# Editing a nanobody against a bacterial YCII-related protein

The target is a bacterial YCII-related domain-containing protein.

Target sequence: MIKYLVLAMRTPAWSDAAIEPHRQWLAAVREAGQLDCTGRFPDGSGGAYVVLAENLDAARELVFTDPIHTSGASDLTIYEWEITG

Starting nanobody, numbered sequentially rather than by an antibody scheme: EVQLVESGGGVVQPGGSLRLSCAASGFTFDNAQMHWVRQAPGKGPEWVSSIDIKTGKTLYADSVKGRFTISRDNSKNTLYLQMNSLRPEDTALYYCARTDYTEEGGYIVRYRGFYSSQGTLVTVSS

Folding the sequences together gives this model.
């Protein structure tokens, strides 16, 4: 499987109410073996996480279900990420 | 401009059924997904189900699998959620969302979301 870096940058519609649903979603993705790592940016601007998927379409389909973005709290960008280190 | 208007909510007994509708209007692009999201009192938003407009593929949260069915009618530009075997914990404000996406260079996907501000209330109580 390929690694996909997902940037989740907060929108003006951000609400802390999205945090726990997002964490539960991440836990479910981890249980399925599709979550590599997660992180937040300390300035509160957003965070990033890395998922494992067969291709870009599969990554998009997985990430679309993340409540952090389906609720409008963050805008997502997905990058295919070739690991060099 | 994209508009999303939900209907079909109401009060129902446990074990009952409801069918929610989301009327969409605006530009029609194939690279999109639509979602049902719910928010129970005092809780944050919970993703319920999604459908890919391009492929027709459906996805469900574990809490609703086997009970809820997402579908669409492209001729009416309408999204549906058929909810069967309803439980008190399904009580929530249900709203739909549309996310358009662009694919850049085959390696990047960017999202743009459109969200309803209204929702439709489902109350499951005896």

Every structure and binding outcome here comes from prediction, and none has been measured.

1. The candidate H35Y+L59R+T99Y+I108D is predicted to bind far worse than the starting design. Before the edits, the binder's H35 rests against target F64 and T70, T99 against target H69, and I108 against target Y79, while L59 only grazes the surface. The candidate has no reliable modelled placement. Two tyrosines may crowd the target's helical face, and aspartate is a poor substitute for a nonpolar contact, but no single edit can be blamed.

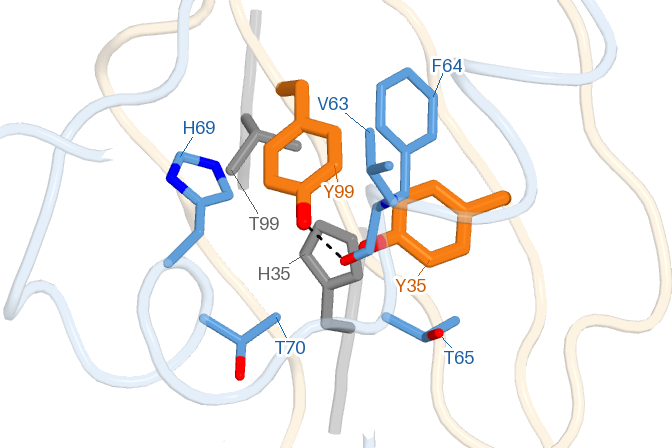
T99Y and H35Y near target F64, H69 and T70, with old side chains gray, new ones orange and target residues blue. The close-ups each come from a single predicted structure, whose polar contacts are dashed; the discussion ignores those that don't recur across predictions.

2. Q33W leaves predicted binding essentially unchanged. Tryptophan lies against target F64, as glutamine does, so the larger ring finds no new partner. Elsewhere, binder T99 gains a hydrogen bond to target H69, while binder Y111 loses touch with that histidine and binder D52 loses its salt bridge to target R60. The starting design remains the running best.

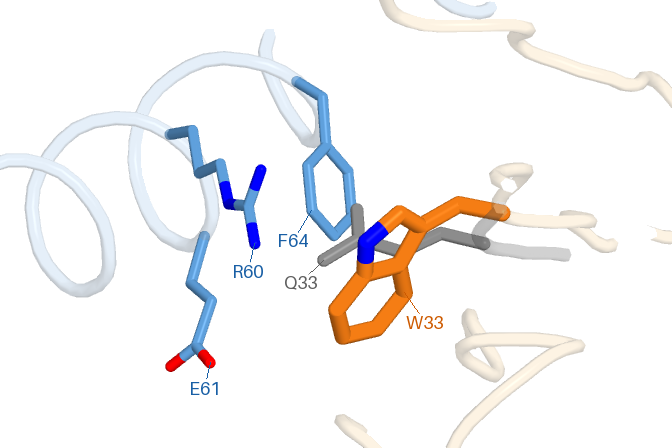
Q33W beside target R60, E61 and F64.

3. Q33M+E103D+V109K+Y111S brings a large predicted gain. Methionine reaches target R60 and E61 as well as F64, and binder T55 and T99 gain hydrogen bonds to target E61 and H69, respectively. Serine gives up much of tyrosine's packing but still touches target F64 and pairs with the backbone of target L76. Other changes look less helpful: D103 stays near the like-charged target D57, and K109 trades valine's packing and backbone pairing with target I78 for a backbone hydrogen bond to target T77. Credit cannot be divided from this candidate alone. All four edits pass into the running best.

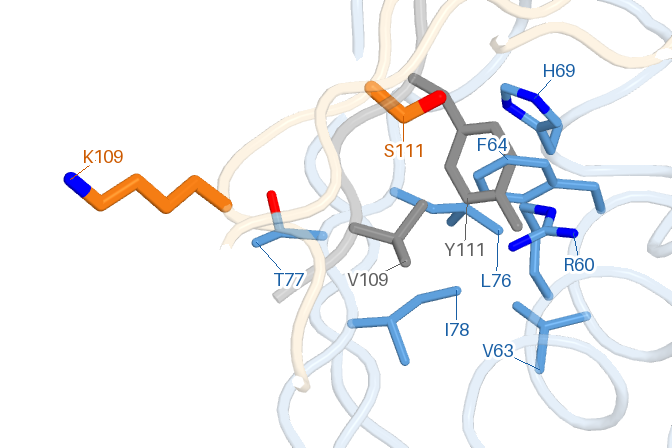
Y111S and V109K among target R60, F64, L76, T77 and I78.

4. With S50P+G106E+Y107N+Y115T, predicted binding is much weaker. In the running best, binder Y107 leans on target Y79, while binder Y115 covers target T70, S71 and G72 and hydrogen-bonds to the backbone of target H69. No dependable complex emerges for the candidate. Losing both rings could explain that, though proline might also distort the nanobody's framework.

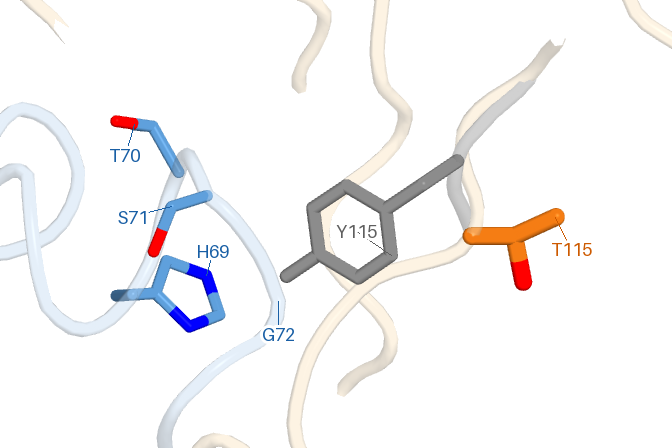
Y115T overlaid on the earlier design's pose, by target H69, T70, S71 and G72.

5. H35S+G106V+S111F+G113Y is computed to be strongly unfavorable. Shrinking H35 removes its packing on target F64 and leaves only a faint touch on target T70. Neither new aromatic residue finds a lasting contact, and position 111 loses its backbone pairing with target L76. V106 stays marginal. The hydrogen bonds from binder T55 and Y101 also disappear, which suggests a disturbance spreading beyond the edited sites.

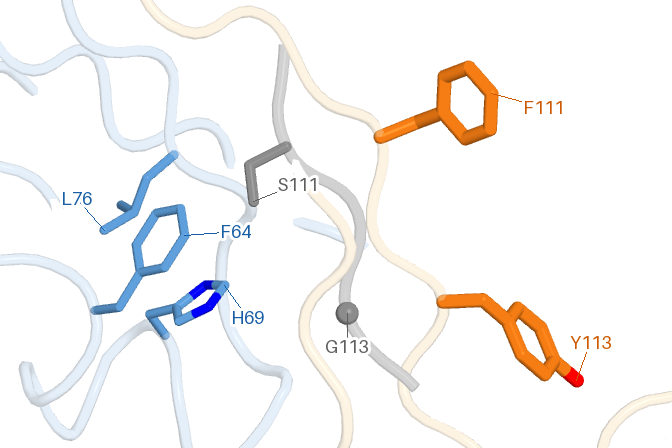
S111F and G113Y with target F64, H69 and L76.

6. M33Q+T102D+K109P+S111Y produces a large predicted loss. The candidate cannot be placed with confidence, so only the old contacts offer clues. It gives up the methionine spanning target R60, E61 and F64 and returns bulk to position 111. Proline also lacks the amide hydrogen of other residues, a possible problem where the binder's backbone meets target T77. Binder T102 has no stable contact to lose.

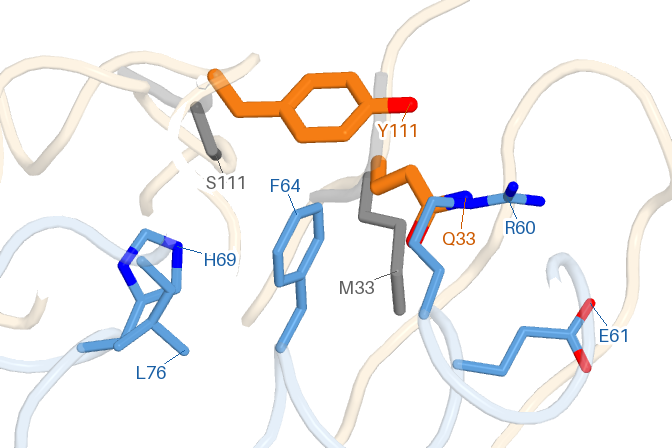
S111Y and M33Q superimposed on the earlier pose, near target R60, E61, F64 and L76.

7. M33F is predicted to impair binding severely. Methionine fits against target R60, E61 and F64, whereas phenylalanine yields no trustworthy arrangement. A flexible chain may suit this spot better than a rigid ring. Size alone is an incomplete explanation, since tryptophan is tolerated here in the starting design, where other binder residues differ.

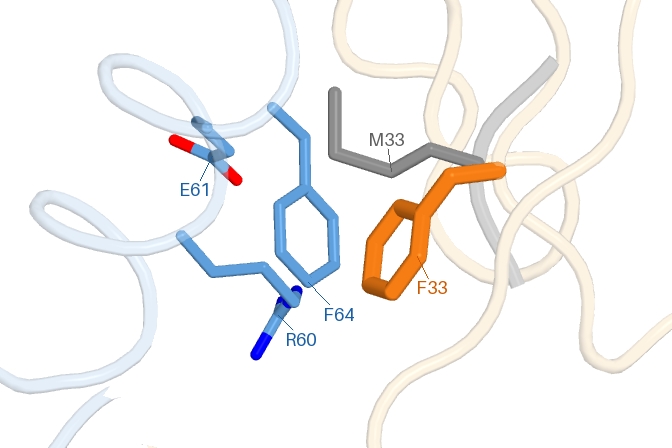
M33F placed on the earlier pose, beside target R60, E61 and F64.

8. T99F makes predicted binding far weaker. The binder's threonine nestles against target F64 and H69 and hydrogen-bonds to the histidine. Phenylalanine removes the hydroxyl and needs much more room. Either change could matter, but the modelled complex is too uncertain to say which.

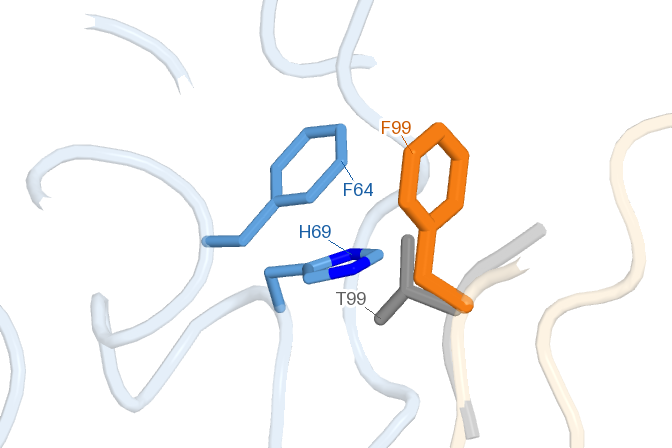
T99F overlaid on the earlier pose, with target F64 and H69.

9. For H35S+T55R+Y101W+G106Y, the result is a steep predicted loss. Three edits replace well-connected residues: H35 touches target F64 and T70, T55 hydrogen-bonds to target E61, and Y101 hydrogen-bonds to target R60 while lying against target F64. Arginine might seem a good match for the acidic target D57 and E61, but the candidate has no convincing binding geometry, and that edit's own effect is unknown.

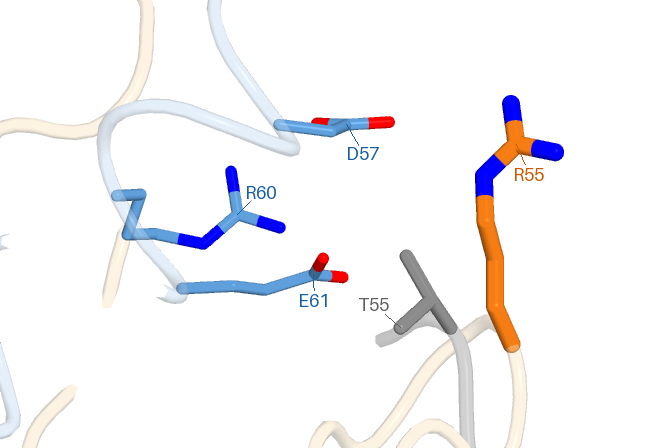
T55R set onto the earlier pose, near target D57, R60 and E61.

10. K109V is predicted to improve binding greatly. The restored valine packs against target L56, R60 and F64, and its backbone pairs with target I78, taking over that role from binder I108. In turn, binder I108 moves onto target Y79, and binder Y107 pairs with the backbone of target E80. The loop appears to slide by one residue along the target's strand, probably because valine favors an extended backbone and covers nonpolar surface well. This candidate becomes the running best, carrying Q33M+E103D+Y111S relative to the start.

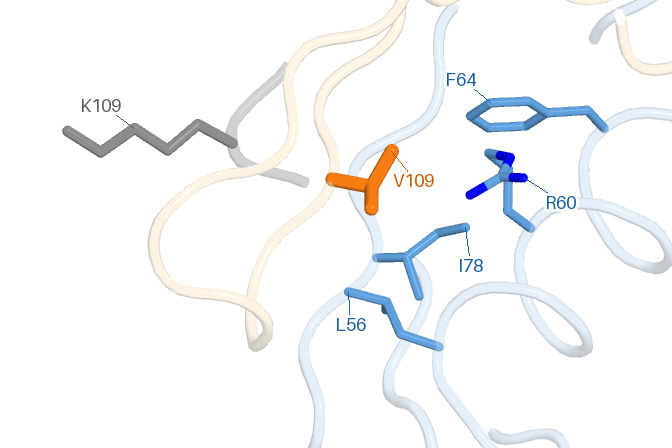
K109V with the old binder laid onto the new pose, among target L56, R60, F64 and I78.

11. T99L+D103S+R110L+G113N is predicted to bind much worse than the new running best. The edits remove the threonine that hydrogen-bonds to target H69, the arginine resting on target T77, and the glycine whose backbone bonds to target D75. Binder D103 hardly meets the target. With no credible complex to inspect, the cause stays open, although this is another loss involving a larger residue at 99.

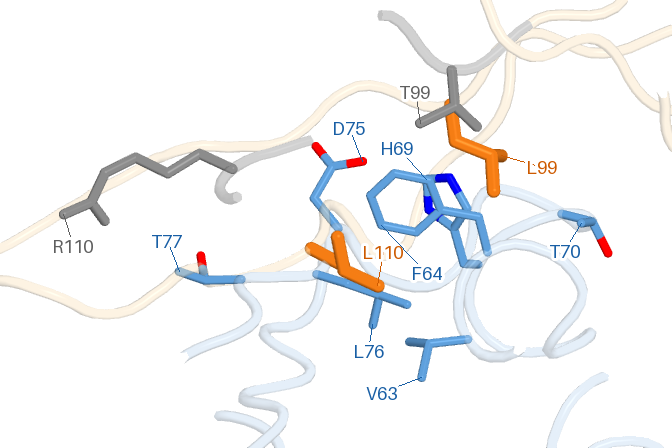
R110L and T99L superimposed on the earlier pose, by target F64, H69, D75 and T77.

12. Y101R is computed to be highly unfavorable. Tyrosine lies against target R60 and F64 and hydrogen-bonds to that arginine. Its replacement forms a salt bridge with target D57, but loses those contacts and brings positive charge close to target R60. Binder T55 also loses its hydrogen bond to target E61. The new salt bridge apparently cannot repay these costs.

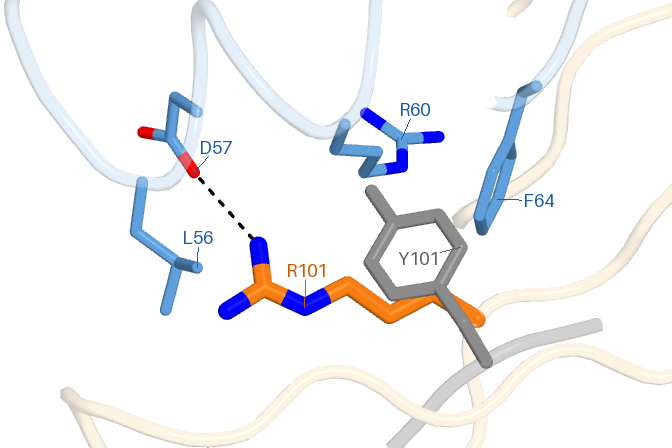
Y101R among target L56, D57, R60 and F64.

13. S111Y gives a large predicted loss. Tyrosine keeps the contact with target F64 and the backbone pairing with target L76, but exchanges serine's additional hydrogen bond to that backbone for one to the backbone of target R60. Binder S50 and L59 gain contact with target F64, while binder M33, H35 and P45 lose target E61, T70 and A17, respectively. The ring may force the nanobody to sit differently. This isolated reversal supports Y111S as a contributor to the predicted gain in candidate 3.

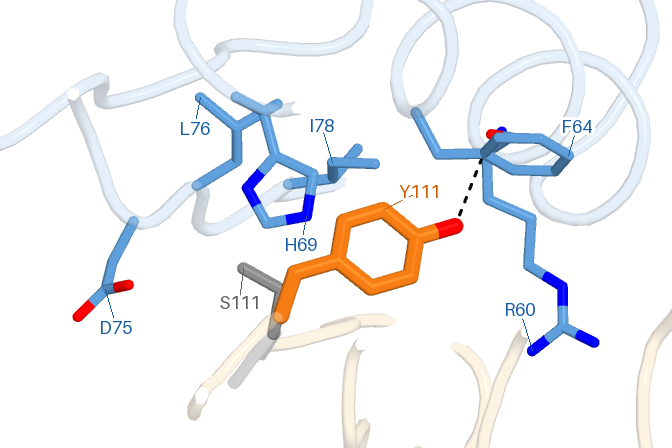
S111Y beside target R60, F64, H69 and L76.

14. With H35Y+K57Y+Y101D+R110N, predicted binding is far weaker. Each edit alters an existing contact: H35 with target F64 and T70, K57 with target E61, Y101 with target R60 and F64, and R110 with target T77. Aspartate could in principle attract target R60, but it offers none of tyrosine's broad packing surface. The candidate's placement is unresolved, so the four effects cannot be separated.

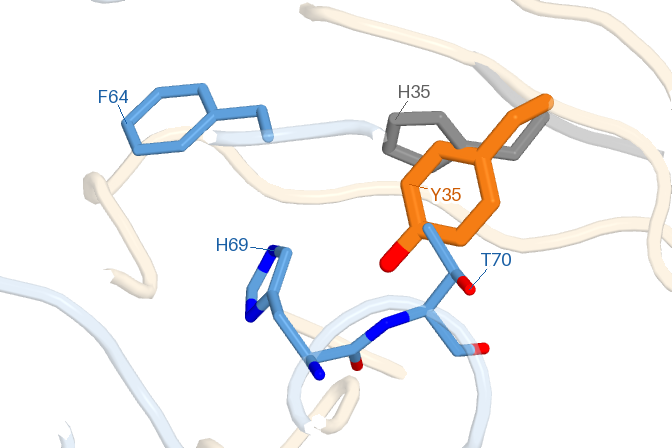
H35Y laid over the earlier pose, near target F64, H69 and T70.

15. S111I is predicted to impair binding sharply. Isoleucine touches target F64, H69, D75 and L76, a wider patch than serine reaches. However, the hydrogen bonding to the backbone of target L76 vanishes, as does the bond from binder T55 to target E61. Extra nonpolar contact seems a poor exchange for close strand pairing.

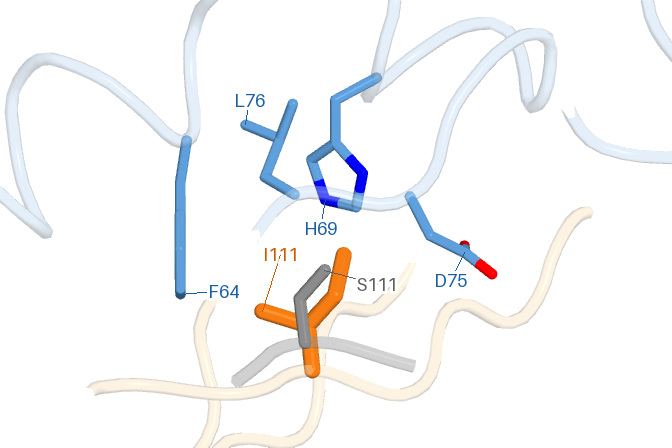
S111I with target F64, H69, D75 and L76.

16. G113N is predicted to bind worse. Asparagine keeps the backbone hydrogen bond to target D75, and adds both packing on target H69 and a hydrogen bond to its backbone. Binder Y115 gains contact with target A13, while binder T55 loses its bond to target E61. These contacts do not clearly explain the loss, though glycine's backbone freedom may help the loop.

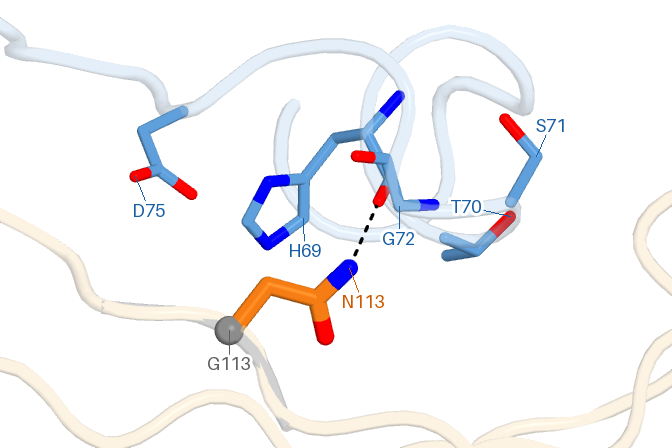
G113N near target H69, T70, S71, G72 and D75.

The best design overall is candidate 10, which carries Q33M+E103D+Y111S. Its interface is modelled with confidence, and its predicted binding is much stronger than that of the starting design. E103D is never tested alone, so its contribution is unknown.

Final sequence: EVQLVESGGGVVQPGGSLRLSCAASGFTFDNAMMHWVRQAPGKGPEWVSSIDIKTGKTLYADSVKGRFTISRDNSKNTLYLQMNSLRPEDTALYYCARTDYTDEGGYIVRSRGFYSSQGTLVTVSS

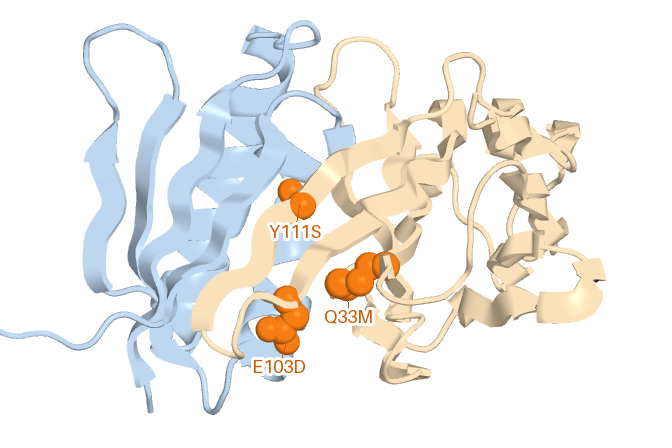
The whole final complex, with the target pale blue, the binder pale orange and the side chains changed by Q33M+E103D+Y111S as orange spheres.

The predictions favor a binder that engages both the target's strand from D75 to E80 and the helical face beside it. Along the strand, binder Y107, V109 and S111 pair backbone to backbone with target E80, I78 and L76. Single edits support a compact, nonpolar valine at 109, a small, hydrogen-bonding serine at 111 and glycine at 113.

On the helical face, target F64 is the hub, surrounded by binder M33, H35, T99, Y101, V109 and S111. The predictions favor flexible methionine at 33, small polar threonine at 99 for target H69, and tyrosine at 101 for target R60. Binder D52 and T55 add polar links to target R60 and E61, and binder H35 and Y115 cover target T70, though no single edit tests these four.

The changes to avoid, on these predictions, are bulky residues at 111, phenylalanine at 33 or 99, and positive side chains at 101 or 109 near target R60. An added contact is no guarantee of a predicted gain, especially when it costs the backbone pairing.